User: A histidine near the end of this target sits beside a hydrophobic patch, with a nanobody's CDR3 lying against it. The target is a bacterial protein containing a ribosomal protein eL8/eL30/eS12/Gadd45 domain.

Target sequence: MNEAKIRTLLGLARRARKLAVGASAVEAHLRKQAIYLILLAEDAGANKERKLQNQLTSLQLKCPVIRYANKHDLGEILNHPDVAIIGVLDRHFADGIIMHAHFDGK

Starting nanobody: QVQLVESGGGLVQTGDSLRLSCAASGRIFLIQVMGWFRQAPGKERELVAAILVGSPLTYYADFAKGRFTISRDNAKNMLYLRMSSLKPEDTAVYYCAAATEIRGLGRAKYYDYWGQGTQVTVSS

Co-folded model of the target and the binder:
Amino acid sequence: MNEAKIRTLLGLARRARKLAVGASAVEAHLRKQAIYLILLAEDAGANKERKLQNQLTSLQLKCPVIRYANKHDLGEILNHPDVAIIGVLDRHFADGIIMHAHFDGK
Amino acid sequence: QVQLVESGGGLVQTGDSLRLSCAASGRIFLIQVMGWFRQAPGKERELVAAILVGSPLTYYADFAKGRFTISRDNAKNMLYLRMSSLKPEDTAVYYCAAATEIRGLGRAKYYDYWGQGTQVTVSS
Repeated sequence: MNEAKIRTLLGLARRARKLAVGASAVEAHLRKQAIYLILLAEDAGANKERKLQNQLTSLQLKCPVIRYANKHDLGEILNHPDVAIIGVLDRHFADGIIMHAHFDGK
Repeated sequence: QVQLVESGGGLVQTGDSLRLSCAASGRIFLIQVMGWFRQAPGKERELVAAILVGSPLTYYADFAKGRFTISRDNAKNMLYLRMSSLKPEDTAVYYCAAATEIRGLGRAKYYDYWGQGTQVTVSS
């Protein structure tokens, strides 16, 4: 995982207003089919993950989901109190984050 | 649970093409990544290619770029690996694999489900 690149992409996506921050914003944008990637804090808890999976199933969406950081770290990156869930609203930012999350040096 | 069943392996000659298939069944809605790994005798399993279920994003090992193509048929829950310009060094058991998390796509340990493997042998 390339933490520096992911933090940079999240910062750029926030400035471009291409993030849905928090459960309510994510739900609204899922209904619009406007989310290309969901980031879930590693300490978000099983109930939050279950609710997310139920939403995706109900809407018949196969949106990629990545566990990343913790609620506090996401909050610091986004200048927001503890953030459990983020939706990425742009395909290029989403693809960039996915690629750097799984970088193995090749 | 998820079950993966590979098919399409066999003996071929250098320069030939071959298409591997993998049928997925069970709780497949949990799957976010599918991939092909290979293992030659005495070697560790290595990634050949991976594809995301919810995105057109694909990833290829360097040796596979330009020769191999990973694809999916969502309606049939099938994963494919089209291999062309085969070489003796491609001889291995090829495994279909699936993961419930998008994490470490090149690392076998992050894949939760595995097929039994299909032998590909490329003669000179």

How do they meet?

Model: All structures and binding effects here are computed by a structure prediction model, not measured. Numbering runs sequentially along each chain.

That histidine is the target's His102, touched by the binder's Ile102 and Leu105. In CDR2, Leu52 and Leu57 rest on target Ile98, while Gln32 in CDR1 hydrogen-bonds to the backbone of target Val65. Each mutant is compared with the working design, the best so far.

User: What does F29M do?

Model: Phe29 in CDR1 grazes target Thr57 and Lys62. The mutant comes out about level in the prediction, so phenylalanine stays. Methionine settles against Lys62, but binder Leu105 trades target His102 for Phe103, with no apparent net gain.

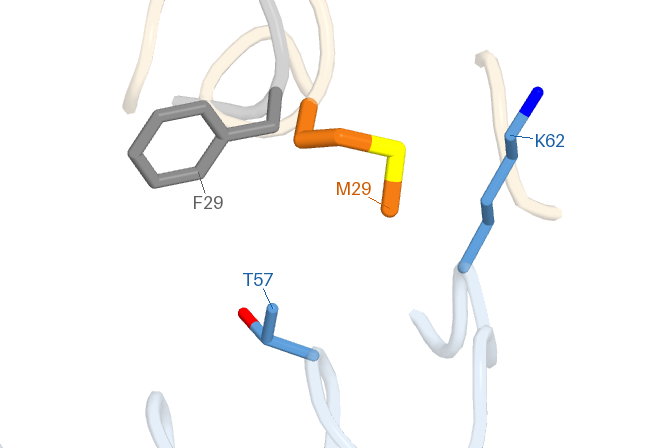
F29M near target Thr57 and Lys62, with the old side chain gray, the new one orange and target residues blue. Each close-up shows one of several predicted models, with close polar atoms joined by dashes; some don't hold up in repeat predictions, and the text doesn't count them.

User: What about E101K with G104Q?

Model: In CDR3, Glu101 brushes target Arg67, and Gly104 brushes target His102 and Asp104. The pair falls far behind in the prediction, with no reliable placement on the target. Lysine might repel Arg67, or glutamine might crowd the loop; the effects can't be separated.

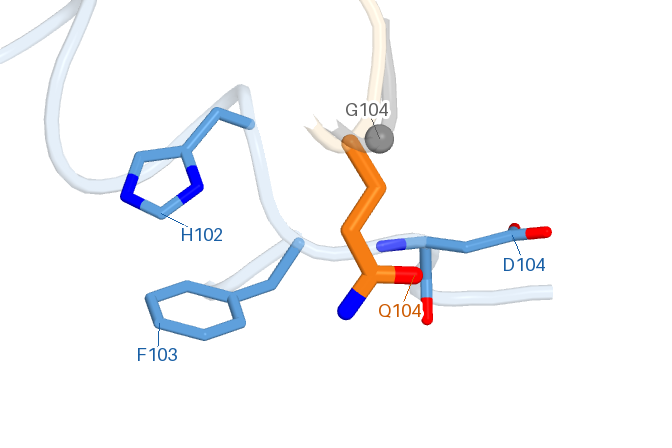
G104Q with target His102, Phe103 and Asp104.

User: And I102L?

Model: The binder's Ile102 lies against target Pro64, Ile66 and His102. This mutant comes out far behind, and the prediction cannot dock it confidently. Leucine is similarly hydrophobic but branches farther from the backbone, so shape probably matters here.

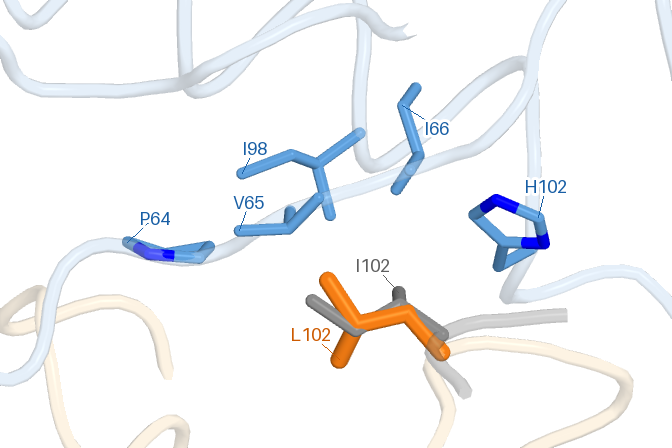
I102L among target Pro64, Ile66, Ile98 and His102.

User: How does R103W fare?

Model: Arg103 in CDR3 only skims target His102. The prediction puts tryptophan far behind, with no dependable binding arrangement. So light a contact doesn't explain that loss.

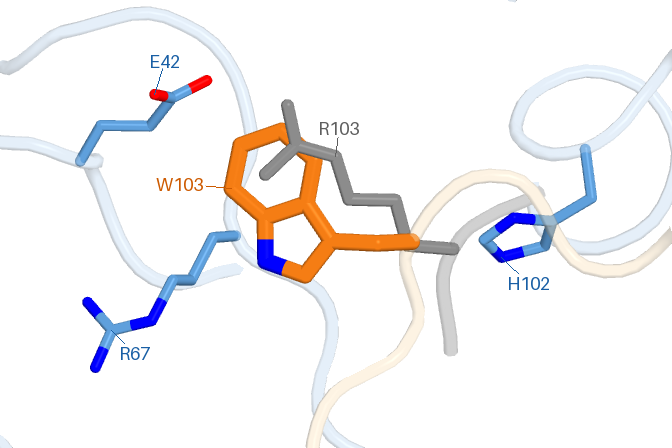
R103W laid onto the earlier design's pose, with target Glu42, Arg67 and His102.

User: And R103N?

Model: This replaces the same arginine at the edge of target His102. It also lands far behind, its position uncertain. With both a bulky and a small replacement losing, arginine's charge or reach may matter.

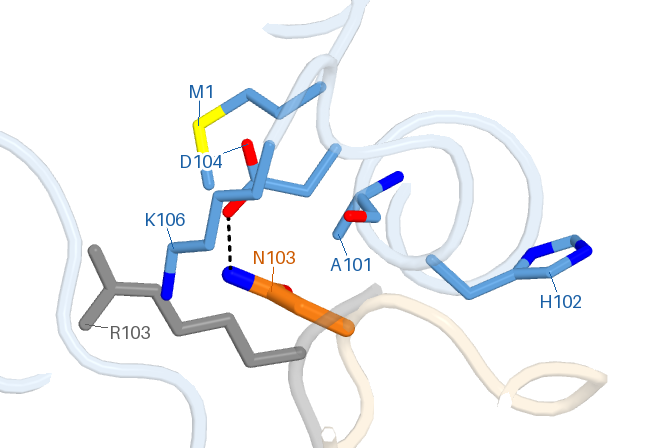
R103N with target Ala101, His102 and Asp104.

User: What happens with I102T?

Model: The substitution removes the isoleucine contacting target Pro64, Ile66 and His102. The mutant trails far behind in the prediction and finds no convincing pose. Threonine branches like isoleucine but is smaller and polar, suggesting that this spot needs both the shape and the hydrophobic bulk.

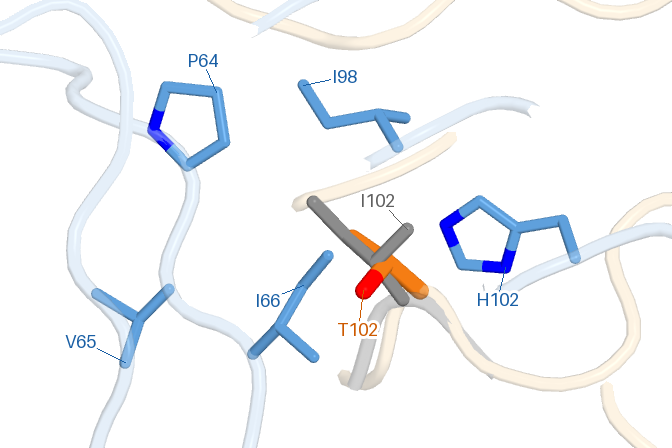
I102T among target Pro64, Ile66, Ile98 and His102.

User: What about L52I?

Model: Leu52 in CDR2 leans on target Ile98. Isoleucine comes out ahead in the prediction and joins the working design. It keeps Ile98 and takes over target Pro64 from binder Ile102, so its branching likely fits this patch better. In CDR3, Gly104 gains a backbone hydrogen bond with target His102, and Arg107 a salt bridge with target Asp104.

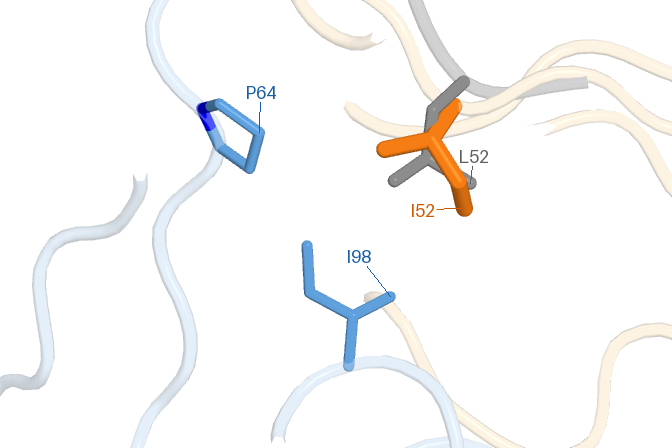
L52I with target Pro64 and Ile98.

User: And F29M together with A50E?

Model: Phe29 now just reaches target Gln53, and Ala50 in CDR2 has no lasting contact. The prediction places the pair ahead, and both are carried forward. Met29 lies along target Gln60, Leu61 and Lys62. Glu50 hydrogen-bonds to target His102, which binder Tyr59 and Leu105 let go, and CDR2 gains hydrogen bonds to target Arg91 and Asp95.

A carboxylate suits a histidine ring, but F29M alone was neutral only in an earlier design, so neither substitution can take sole credit.

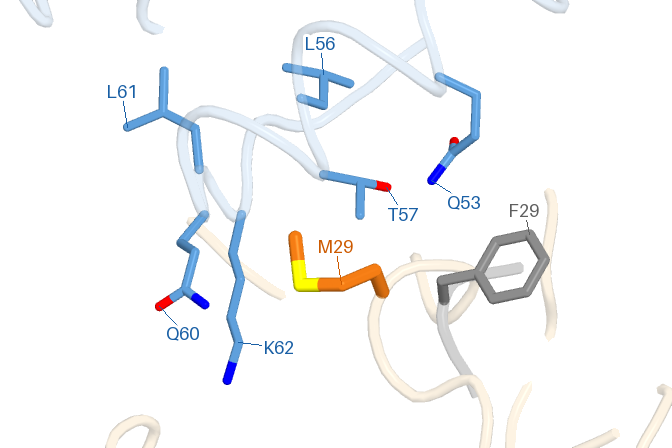
F29M beside target Gln60, Leu61 and Lys62.

User: What does G104L do?

Model: The backbone of binder Gly104 hydrogen-bonds to target His102. Leucine drops far behind in the prediction. That bond disappears, leaving glancing contacts with target Met1, Ala101, His102 and Asp104. The loop probably needs glycine's small size or flexibility, which would also fit the earlier mutant containing G104Q.

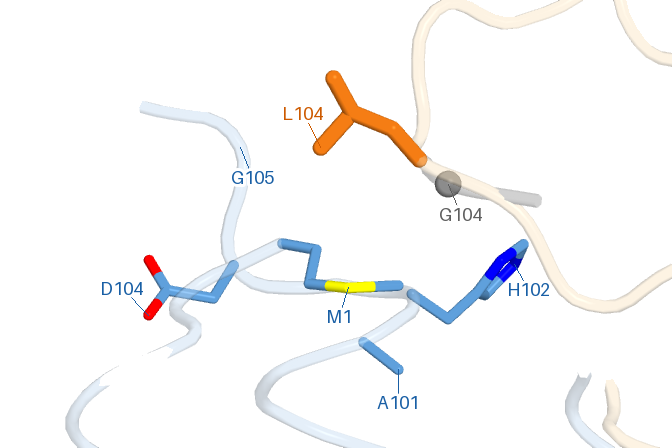
G104L near target Met1, Ala101, His102 and Asp104.

User: How about L105H?

Model: Leu105 in CDR3 touches target Phe103 and shares a backbone hydrogen bond with target His102. This mutant comes out ahead in the prediction and becomes the working design. Histidine rests against both target residues, and its flat ring plausibly suits their rings better than leucine does.

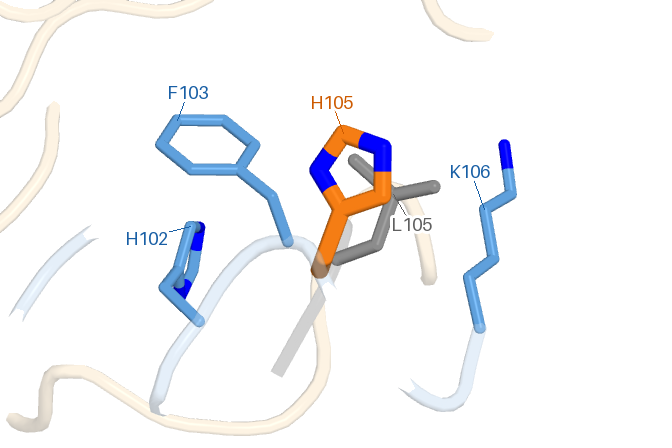
L105H with target His102 and Phe103.

User: And R107N with Y110K?

Model: Neither CDR3 residue, Arg107 or Tyr110, holds a steady contact in the working design. The prediction is about even, and neither substitution is kept. The replacements also stay clear of the target, which probably explains the tolerance despite small contact shifts elsewhere.

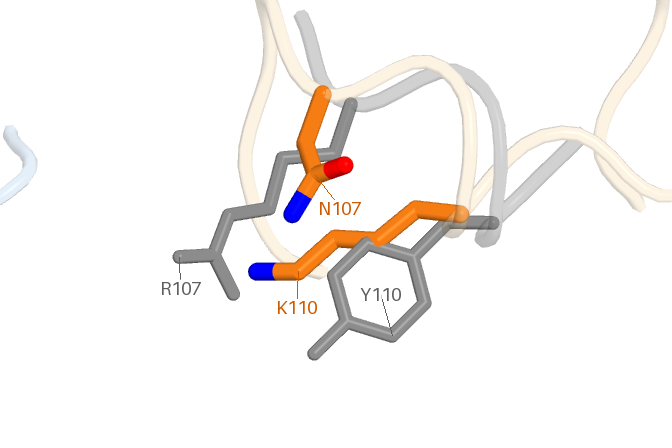
R107N and Y110K, with no target residue close enough to draw.

User: What about R103K with H105A?

Model: The backbone of Arg103 hydrogen-bonds to target His102, while binder His105 contacts target His102 and Phe103. Together the substitutions come out behind in the prediction. Lysine preserves the bond, and alanine touches both rings and adds a backbone bond, but binder Ile52 loses Phe103. Alanine's smaller surface or the missing arginine could be responsible.

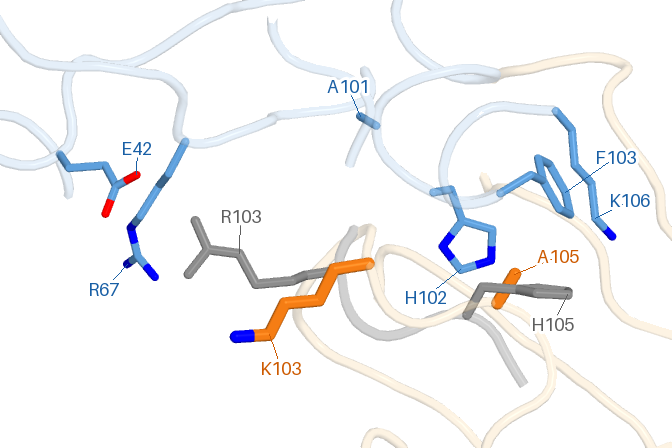
R103K and H105A with target Arg67, His102 and Phe103.

User: How does L57E fare?

Model: Leu57 in CDR2 sits against target Asp95, Ile98 and Phe103. Glutamate ends up far behind in the prediction. It retains the first two but loses Phe103 and brings its negative charge close to Asp95. Repulsion and lost hydrophobic contact likely both contribute.

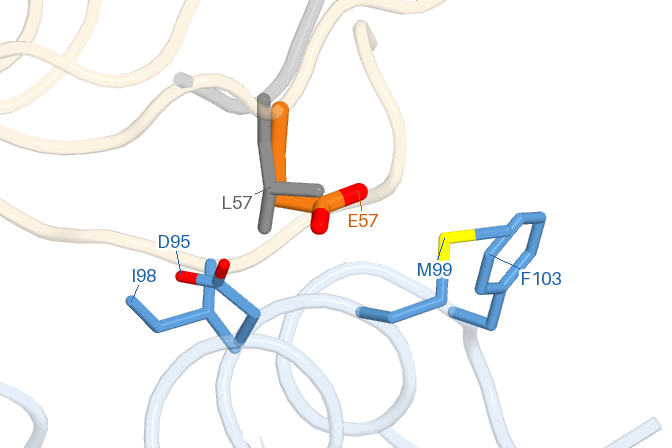
L57E with target Asp95, Ile98 and Phe103.

User: And G54A?

Model: Gly54 in CDR2 lightly touches target Lys62, Pro64 and Arg91. The predicted result is far behind. Alanine presses against target Lys62, Cys63 and Pro64, while binder Met29, Ile52 and Pro56 lose target Gln60, Pro64 and Asp95 respectively. Even a methyl group seems to wedge the surfaces apart.

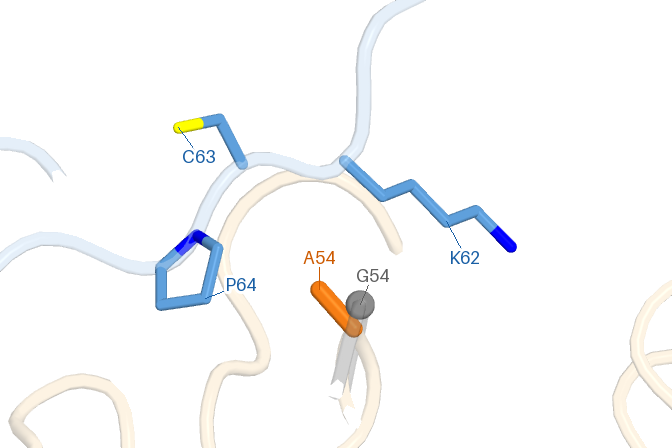
G54A against target Lys62, Cys63 and Pro64.

User: What does M29S do?

Model: Met29 stretches across target Thr57, Gln60 and Lys62. Serine comes out behind in the prediction. It merely grazes target Gln53 and Thr57, and framework Asn74 loses its backbone hydrogen bond to target Lys62. Since phenylalanine and methionine performed alike earlier, a large nonpolar side chain seems to be what helps.

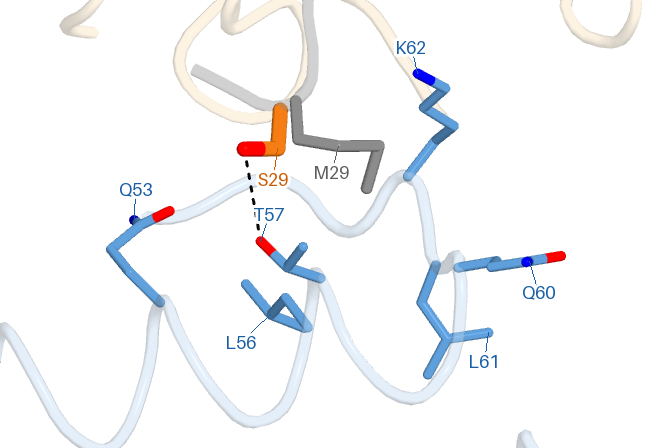
M29S near target Gln53, Thr57, Gln60 and Lys62.

User: What about L30V?

Model: Leu30 in CDR1 makes faint contact with target Gln53. The prediction shows little difference, so leucine stays. Valine's contact is just as faint, suggesting a peripheral position, though binder Glu50 loses touch with target Phe103.

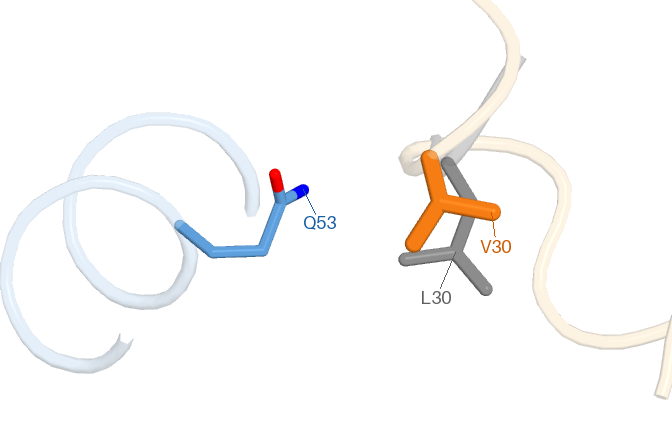
L30V beside target Gln53.

User: And G106S?

Model: Gly106 in CDR3 has no persistent target contact. The mutant falls behind in the prediction. Serine brushes target His102 and binder Tyr59 gains target Lys106, but binder His105 loses both target rings and Val33 loses His102. Glycine probably lets the loop bend to position its neighbor.

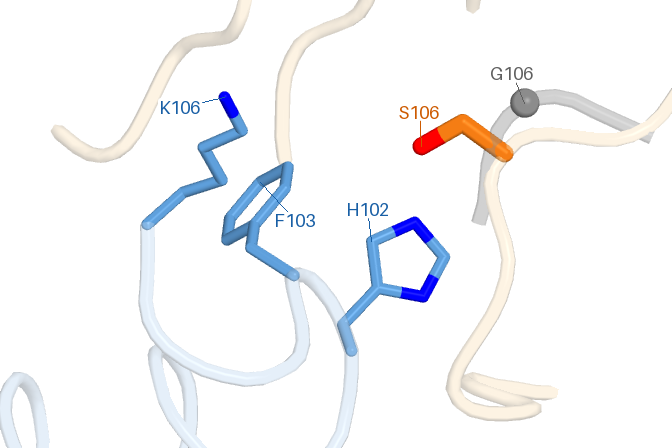
G106S with target His102, Phe103 and Lys106.

User: How about E101Q with Y110K?

Model: Glu101 forms a salt bridge with target Arg67, and Tyr110 has no regular partner. This pair comes out roughly level in the prediction and is not adopted. Glutamine still lies against Arg67, Lys110 remains free, and binder Gly104 gains a backbone hydrogen bond to target His102. The salt bridge therefore looks dispensable.

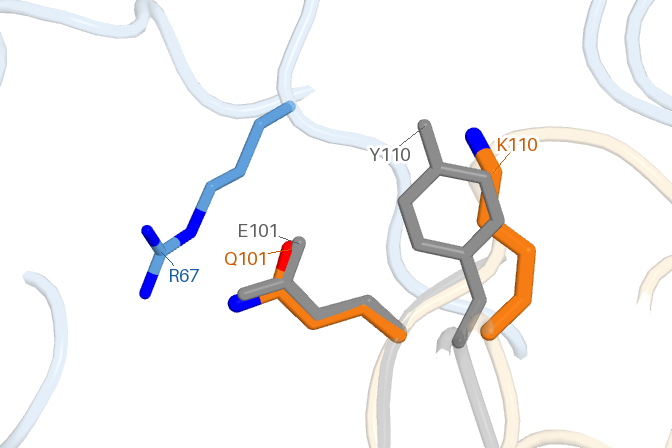
E101Q and Y110K, with target Arg67.

User: Which design is best overall?

Model: The working design with F29M, A50E, L52I and L105H comes out far ahead of the start, with a confidently predicted interface.

Final sequence: QVQLVESGGGLVQTGDSLRLSCAASGRIMLIQVMGWFRQAPGKERELVAEIIVGSPLTYYADFAKGRFTISRDNAKNMLYLRMSSLKPEDTAVYYCAAATEIRGHGRAKYYDYWGQGTQVTVSS

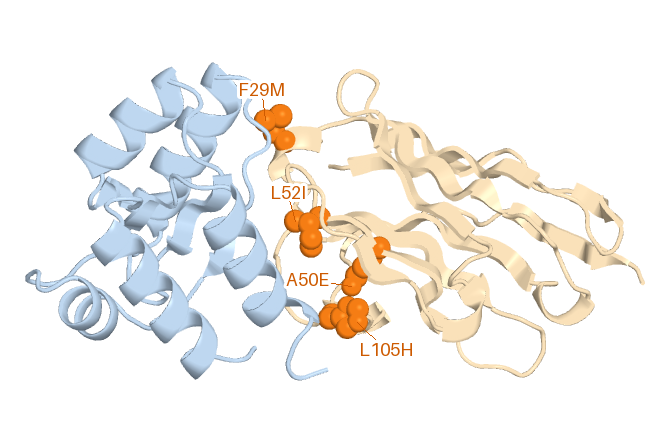
The final complex, with the target pale blue, the binder pale orange and side chains that differ from the start as orange spheres.

User: What does this target want from a binder?

Model: The predictions favor close coverage of the target's His102 and Phe103 and the neighboring Pro64, Ile66 and Ile98. On the binder, that means isoleucines at 52 and 102, hydrophobic leucine at 57 and a histidine ring at 105. Glu50 offers the target histidine a hydrogen bond, although its benefit is never isolated. At the rim, a large nonpolar residue at 29 reaches target Lys62, while Gln32 and Ser55 hydrogen-bond to the target's Val65 backbone and Asp95.

The predictions also favor keeping the binder's Arg103 and its glycines at 54, 104 and 106. Binder positions 30, 107 and 110 tolerate the substitutions tried, as does 101 with glutamine. They disfavor a negative charge facing target Asp95, side chains added at those glycines, and even a modest change of shape at binder Ile102.